Fitting an antibody to a helical site on an ANR family transcriptional regulator

The site on this ANR family transcriptional regulator from Enterobacterales posed a problem of mixed chemistry. Its helices placed hydrophobic side chains beside charged ones, so a binder had to cover nonpolar surface without burying a charge that lacked a partner.

The target sequence was: MKSFSVFQQVATTAARFERTGDFVTAARLWRKAFVISVNPANENWCQVRAQHCENVLRRLTGNVMNSIGGVA

The starting antibody Fv was: VH: QVQLQQSGPELVRPGVSVKISCKGSGYTFTDYFLHWVKQSHAESLEWIGVIYPGKGKTNYNQKFKDKATMTVDISSSTAYLELARLTSEDSAIYYCARDDIVYFSFAYWGQGTLVTVSS VL: DIVMTQTPKFLLVSAGDKVTITCKASQSISMELTWYQQKPGQSPKLLIYYASTRYAGVPDRFTGSGYGTDFTFTISTVQAEDLAVYFCQQELKNVYTFGGGTKVEIK

Backbone model:
Amino acid sequence: MKSFSVFQQVATTAARFERTGDFVTAARLWRKAFVISVNPANENWCQVRAQHCENVLRRLTGNVMNSIGGVA
Amino acid sequence: QVQLQQSGPELVRPGVSVKISCKGSGYTFTDYFLHWVKQSHAESLEWIGVIYPGKGKTNYNQKFKDKATMTVDISSSTAYLELARLTSEDSAIYYCARDDIVYFSFAYWGQGTLVTVSS
Amino acid sequence: DIVMTQTPKFLLVSAGDKVTITCKASQSISMELTWYQQKPGQSPKLLIYYASTRYAGVPDRFTGSGYGTDFTFTISTVQAEDLAVYFCQQELKNVYTFGGGTKVEIK
């Protein structure tokens, strides 16, 4: 049985949460994977994925606030 | 079998520093985040910070950034917490804890180190 | 600032009673809520993570639920050995925060 590295386990789980729409957890796991990563390509990928999840959260939060705040 | 063994109790005077230890065994020390937690009384847990031993990278609770210093010695699989310029408010039990690989929870805790600051 | 408000602070119950403890987060934390048990003289013990998942070896009488800001921890049929302080915990923006604890005593 193959064991996954700690980086692989964290990154795979981050991707699963991202796919299922838990962008809070996904972003936090991508940031954890960034710290664990030992090479620049993986660091960059984790940073990009974390930023993506955070951007989605801003859009969702902004859309909710805009909908509420647009009532006059 | 994961185990975190902490150093024994400390009785110290105000104004000095103390350094307590947490030795990890039964796992790859450099692969997991290690946290420090302060318990001032039975119903008061405060997170001090986290260190990733594989890179020595730290993140501190702002409340403790001028009080606490976290370091590691990879060769002995031991983490350290140094508390500076002690006052009576620093009297507490201090725990090390290992977070889970993919969850933000602490499944493994050290037994605690009692630090007592008295004049 | 993320505040975890845990209630009640204290419960005195009889063996066999149901215990309910709540934690409210000041911001949404999705499902990232953890429950610990700390018996007298012991270190905290992980009971439940990701709001509702029991850690290995944790009895079925311990359950957790909730999403977002409102979380509940329940002991369905409390036993004498459940005398402890219970804490919730969350992580958001790289900061870990514990609830204020609930002391459970059994008659």

Nothing was measured at the bench, and every structure and outcome here was computed. A script chose the mutations, and each step was built on and compared with the best design so far. H: and L: mark the antibody's heavy and light chains, each numbered sequentially rather than by an antibody convention, and residues without a prefix belong to the target.

Step 1 was H:p.Asp31Thr + H:p.Asp99Arg + H:p.Val102Asn. H:Asp31 had rested on Val6, while in CDR-H3, H:Asp99 had formed a salt bridge with Lys32 and H:Val102 had lain against Thr13. Predicted binding after these mutations was greatly reduced, and they were dropped. The variant could not be placed reliably on the target. An arginine facing Lys32 plausibly turned attraction into repulsion, though either other mutation could have contributed.

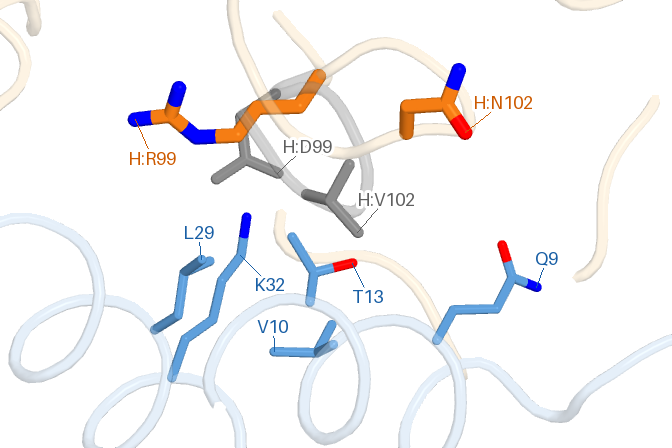
H:p.Val102Asn and H:p.Asp99Arg are laid onto the earlier pose near Thr13 and Lys32, with old side chains gray, new ones orange and target residues blue. In every panel, a dashed line is a polar contact in that particular model; some don't hold up in repeat predictions, and the text doesn't count them.

Step 2 was H:p.Val102Leu + L:p.Glu32His. H:Val102 had touched Thr13, and L:Glu32 in CDR-L1 had contacted Thr25 and Arg28, hydrogen bonding to the threonine. The pair improved predicted affinity and was kept. The leucine reached Gln9 and Val10 as well as Thr13, and the histidine preserved the Thr25 bond. Wider nonpolar coverage may have outweighed the loss of a salt bridge between L:Glu91 and Arg28, but neither mutation was tested alone.

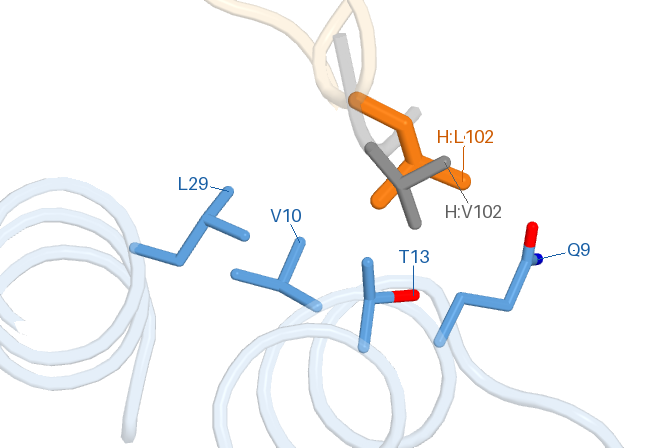
H:p.Val102Leu is shown with Gln9, Val10, Thr13 and Leu29.

Step 3 was H:p.Tyr32Met + H:p.Phe33Tyr, both in CDR-H1. H:Tyr32 had leaned on Val6, and H:Phe33 had sat among Lys32, Val35, Ile36 and Val71. The modeled complex suggested looser binding, so the pair was discarded. The methionine only grazed Val6, and the new tyrosine lost Ile36. Thinner packing at either position, or a hydroxyl in greasy surroundings, could have been the cost.

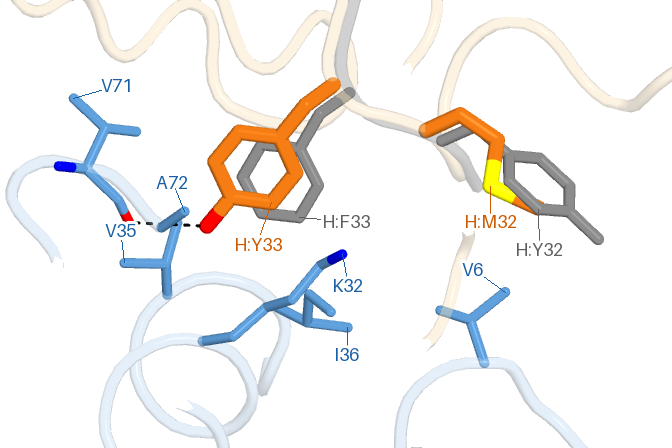
H:p.Phe33Tyr and H:p.Tyr32Met are shown with Val6, Lys32, Val35, Ile36 and Val71.

Step 4 was H:p.Ile101Val. This CDR-H3 isoleucine had packed against Val6, Val10 and Lys32, with its backbone hydrogen bonded to the lysine. The mutant was predicted to be affinity-neutral and was not kept. Valine lost the backbone bond but held the same packing partners, which suggested that a slightly smaller aliphatic group could cover this patch.

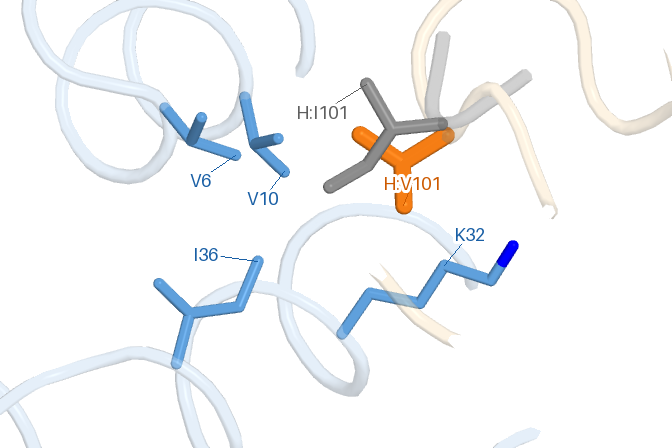
H:p.Ile101Val is shown with Val6, Val10, Lys32 and Ile36.

Step 5 was L:p.Met31Ile, at a CDR-L1 residue that had made no consistent contact with the target. With it introduced, predicted affinity rose, and it was carried forward. The isoleucine merely brushed Asp22 and Thr25, too little to explain the gain. Elsewhere, the backbones of H:Asp100 and H:Tyr103 gained hydrogen bonds to Lys32, while L:Tyr50 lost its bond to Asp22. The branched side chain may have acted indirectly, by adjusting how the loops sat.

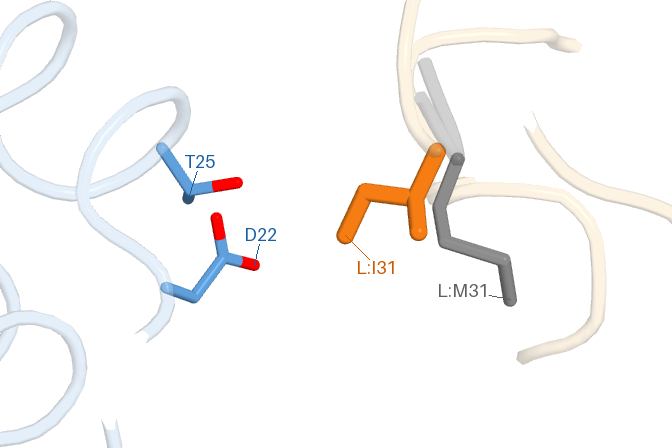
L:p.Met31Ile is shown with Asp22 and Thr25.

Step 6 was H:p.Phe33Leu + H:p.Tyr52Phe + L:p.Ser30His. H:Phe33 had contacted Lys32, Val35, Ile36 and Val71, H:Tyr52 in CDR-H2 had covered Val35 and Ile36, and L:Ser30 had touched Val24. The variant looked like a worse binder in the model and was set aside. H:Phe52 retained its partners and L:His30 added a hydrogen bond to Asp22, but H:Leu33 lost Val35. As in step 3, replacing H:Phe33 thinned its packing, making it a plausible but unproven cause.

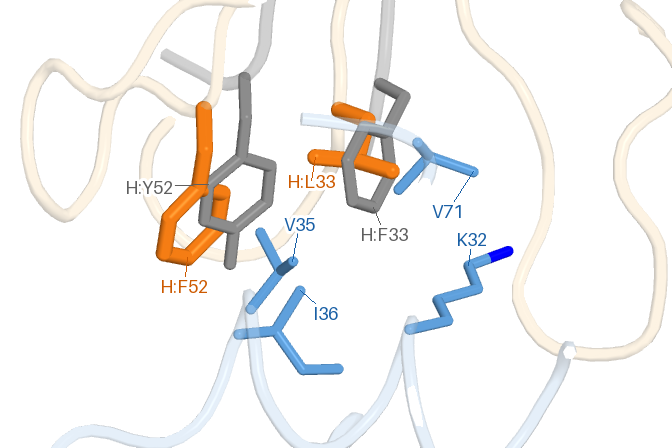
H:p.Phe33Leu and H:p.Tyr52Phe are shown with Lys32, Val35, Ile36 and Val71.

Step 7 was H:p.Tyr52Trp + H:p.Lys57Met + H:p.Phe104Ser. H:Tyr52 had covered Val35 and Ile36, H:Lys57 had skimmed Val35, and H:Phe104 in CDR-H3 had lain against Arg28, Leu29 and Lys32. Computed binding afterward was sharply reduced, and none was kept. The tryptophan lost Ile36, the methionine had no lasting contact, and the serine offered only a hydrogen bond to Lys32. Arginine and lysine have long nonpolar stems that a ring can cover, so losing the phenylalanine probably contributed.

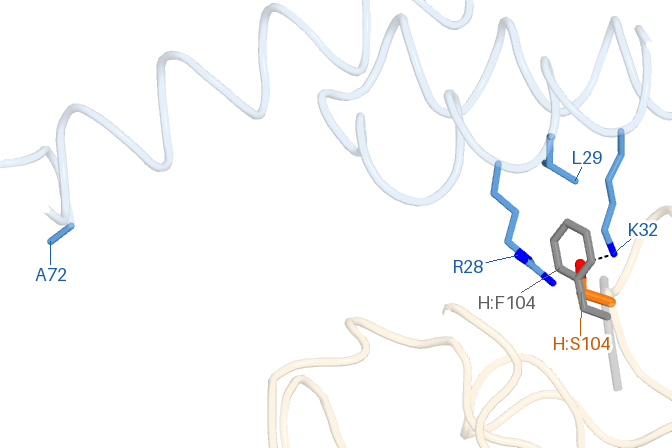
H:p.Phe104Ser is shown with Arg28, Leu29 and Lys32.

Step 8 was H:p.Asp31Tyr + H:p.Tyr52Leu + H:p.Phe104Asn. The old residues had packed, respectively, on Val6, on Val35 and Ile36, and on Arg28, Leu29 and Lys32. The combination greatly weakened predicted affinity and was dropped. H:Tyr31 contacted Lys2 and Ser3 instead of Val6, and H:Leu52 kept its partners. H:Asn104 hydrogen bonded to Arg28 and Lys32 but lost the ring's packing. With step 7, this suggested that polar bonds were a poor substitute there, although neither step isolated the position.

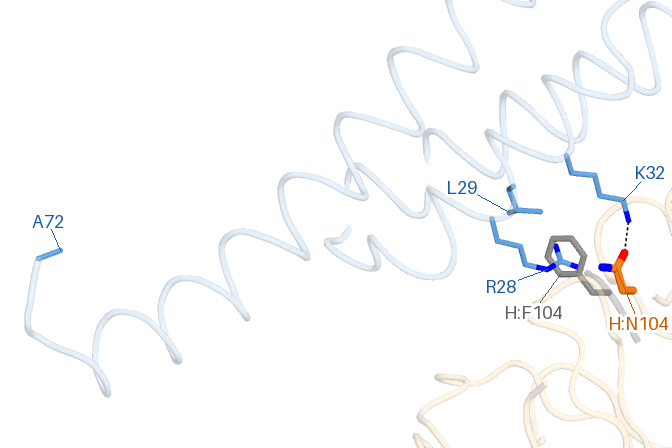
H:p.Phe104Asn is shown with Arg28, Leu29 and Lys32.

Step 9 was H:p.Lys57Leu + H:p.Ile101Leu + H:p.Tyr103Ser. H:Lys57 had skimmed Val35, H:Ile101 had packed against Val6, Gln9 and Val10, and H:Tyr103 had bonded to Lys32 through its backbone. The modeled complex suggested tighter binding, and all three were carried forward. H:Leu57 still only skimmed Val35, H:Leu101 kept the packing and added a backbone bond to Lys32, and H:Ser103 preserved its backbone bond. L:His32 also gained packing and a hydrogen bond with Arg28. CDR-H3 may have seated better, but no single mutation could be credited.

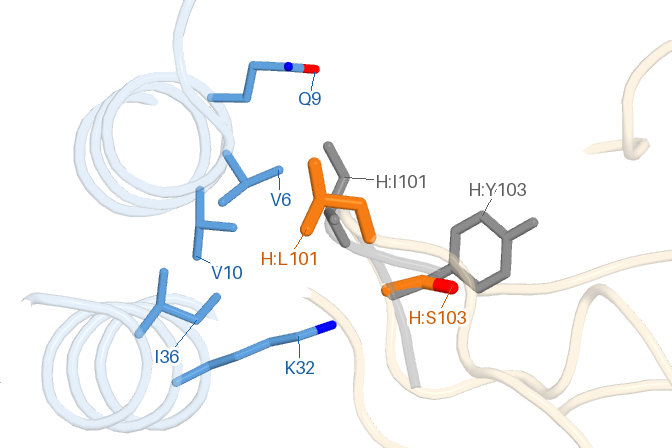
H:p.Ile101Leu and H:p.Tyr103Ser are shown with Val6, Gln9, Val10 and Lys32.

Step 10 was H:p.Asp100Ala, at a CDR-H3 residue whose backbone had hydrogen bonded to Lys32. The prediction classed it as affinity-neutral, and the aspartate stayed. Alanine made no regular contact with the target. Apparently neither this carboxylate nor that particular bond was essential, perhaps because neighboring residues also engaged the lysine.

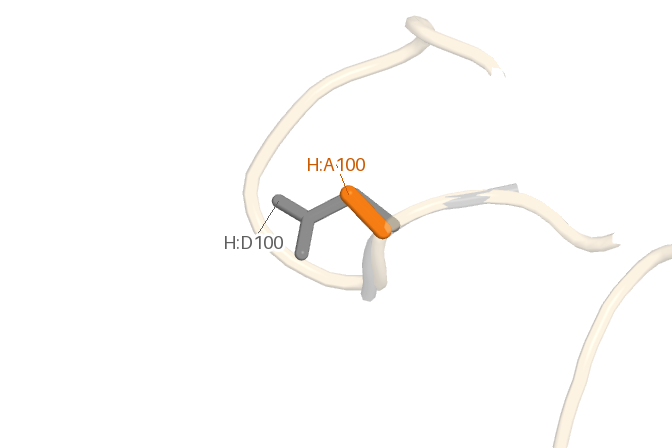
H:p.Asp100Ala is shown with no target residue near enough to be drawn.

Step 11 was L:p.Ser30Ala, where the CDR-L1 serine had rested on Val24. With it introduced, computed affinity held steady, and the serine was retained. Alanine made only faint contact with Val24, and L:Leu92 lost its packing on Arg28. The serine hydroxyl therefore seemed to add little.

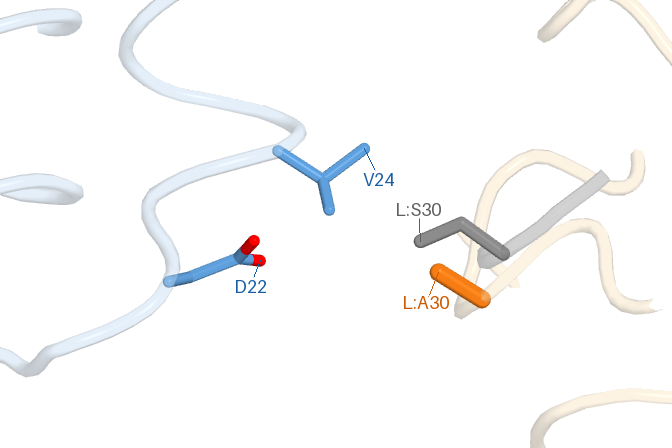
L:p.Ser30Ala is shown with Asp22 and Val24.

Step 12 was L:p.Thr53Asn + L:p.Tyr55His + L:p.Glu91Asp. The first two positions, in CDR-L2, had no stable target contact, while L:Glu91 in CDR-L3 had bonded to Arg28 through its backbone. In the model the variant looked neither better nor worse, and it was not kept. The CDR-L2 replacements stayed clear of the target. L:Asp91 added a salt bridge with Arg28, but L:Tyr96 lost a hydrogen bond to that arginine, so the exchange may have been roughly even.

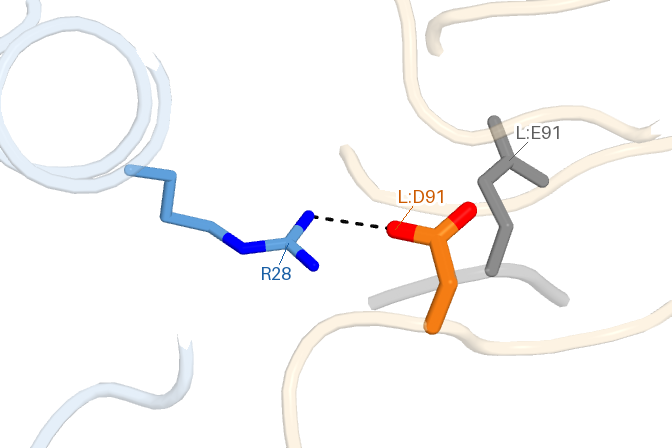
L:p.Glu91Asp is shown with Arg28.

Step 13 was H:p.Leu102Tyr + L:p.His32Tyr + L:p.Tyr50Phe. H:Leu102 had packed against Gln9 and Val10, L:His32 had packed and hydrogen bonded with Thr25 and Arg28, and L:Tyr50 in CDR-L2 had lain against Phe17 and Thr25. Predicted binding was much reduced, and the set was discarded. The antibody shifted on the target. H:Tyr102 traded Val10 for Thr13, L:Tyr32 touched only Val24, and L:Phe50 scarcely reached Thr25. The two bulkier side chains may have pushed the surfaces out of register.

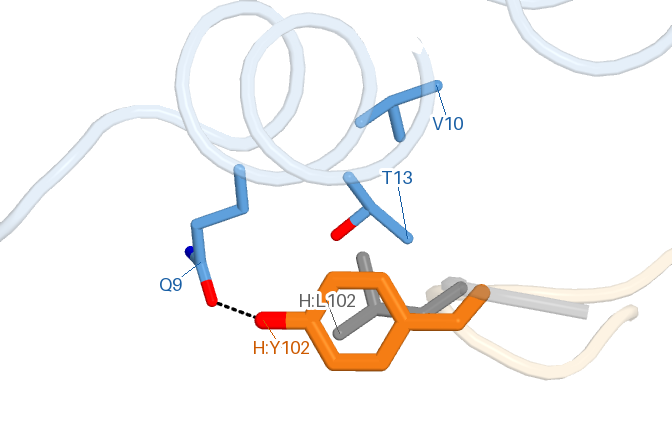
H:p.Leu102Tyr is shown with Gln9, Val10 and Thr13.

Step 14 was H:p.Asp31Gly + H:p.Leu102Ser. H:Asp31 had rested on Val6, and H:Leu102 on Gln9 and Val10. The pair weakened predicted affinity and was dropped. Glycine hardly met Val6, while serine contacted and hydrogen bonded to Thr13 but left Gln9 and Val10. Both mutations removed packing from the same helix, and the new bond apparently did not compensate.

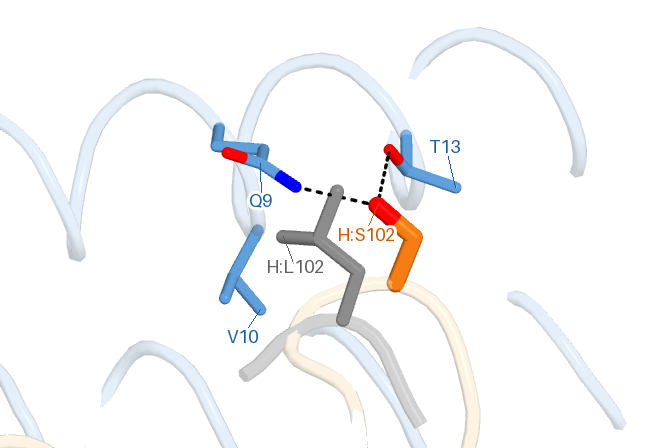
H:p.Leu102Ser is shown with Gln9, Val10 and Thr13.

Step 15 was H:p.Gly56Ala + H:p.Asp99Glu + L:p.Glu91Asp. H:Gly56 in CDR-H2 had made no persistent contact, H:Asp99 had formed a salt bridge with Lys32, and L:Glu91 had a backbone bond to Arg28. The modeled complex suggested tighter binding, and all three were kept. H:Ala56 stayed off the target, H:Glu99 preserved the bridge, and L:Asp91 again paired with Arg28, while L:Leu92 and L:Tyr96 lost bonds to it. Since L:Asp91 had also appeared in the neutral step 12, the heavy-chain mutations may have mattered, perhaps through glutamate's longer reach. The contacts did not settle this.

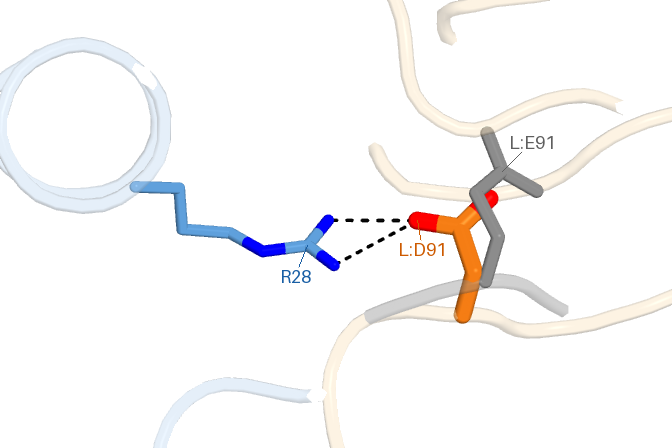
L:p.Glu91Asp is shown beside Arg28.

Step 16 was H:p.Tyr52Leu + H:p.Thr58Trp + H:p.Leu102Tyr. H:Tyr52 had covered Val35 and Ile36, H:Thr58 in CDR-H2 had grazed Val71, and H:Leu102 had packed against Gln9 and Val10. The mutant was predicted to be strongly affinity-reducing and was discarded. The pose moved, H:Leu52 only brushed Val35, H:Trp58 found no regular partner, and H:Lys55 lost its salt bridge with Glu43. H:Tyr102 hydrogen bonded to Gln9 but again traded Val10 for Thr13. Both variants carrying this tyrosine shifted, hinting that it was too bulky, though both had other mutations.

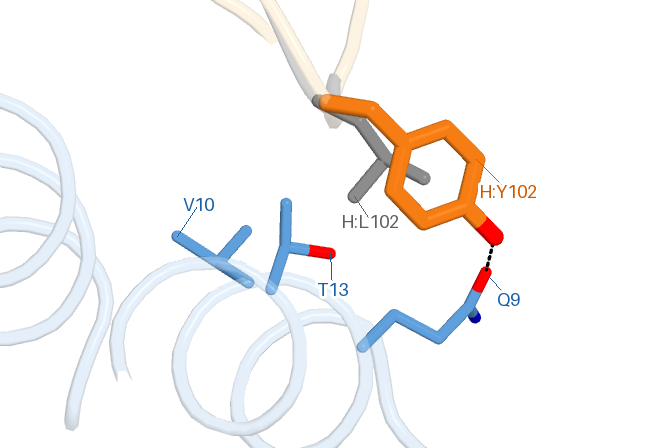
H:p.Leu102Tyr is shown beside Gln9, Val10 and Thr13.

The best design overall came from step 15 and combined the mutations of steps 2, 5, 9 and 15. It was predicted to bind far better than the start, with a confidently modeled interface.

Its sequence was: VH: QVQLQQSGPELVRPGVSVKISCKGSGYTFTDYFLHWVKQSHAESLEWIGVIYPGKALTNYNQKFKDKATMTVDISSSTAYLELARLTSEDSAIYYCAREDLLSFSFAYWGQGTLVTVSS VL: DIVMTQTPKFLLVSAGDKVTITCKASQSISIHLTWYQQKPGQSPKLLIYYASTRYAGVPDRFTGSGYGTDFTFTISTVQAEDLAVYFCQQDLKNVYTFGGGTKVEIK

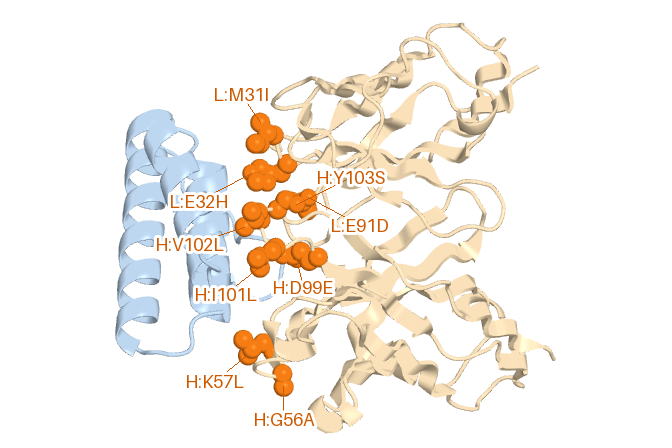
The whole final complex shows the target in pale blue and the binder in pale orange, with side chains that differ from the start as orange spheres.

For this target, the predictions favored nonpolar cover around well-paired charges. Lys32 was central, taking a salt bridge from an acid at H:99 and hydrogen bonds from the CDR-H3 backbone, while Arg28 was met by L:Asp91 and by L:His32, which also bonded to Thr25. Leucines at H:101 and H:102 suited the Val6, Gln9 and Val10 patch. Aromatic rings were favored at H:33 and H:52 over Val35 and Ile36, at H:104 against Arg28, Leu29 and Lys32, and at L:50 against Phe17 and Thr25. H:Lys55 paired with Glu43, and isoleucine at L:31 helped despite little direct contact. H:100 and L:30 tolerated alanine.

The predictions argued against a positive charge at H:99, small polar residues at H:102 or H:104, tyrosine at H:102 or L:32, and the replacements tried for H:Phe33 and H:Tyr52. These warnings all came from combined mutations, so each remained an inference. The recurring pattern was that new hydrogen bonds did not rescue predicted binding where close nonpolar packing had been lost.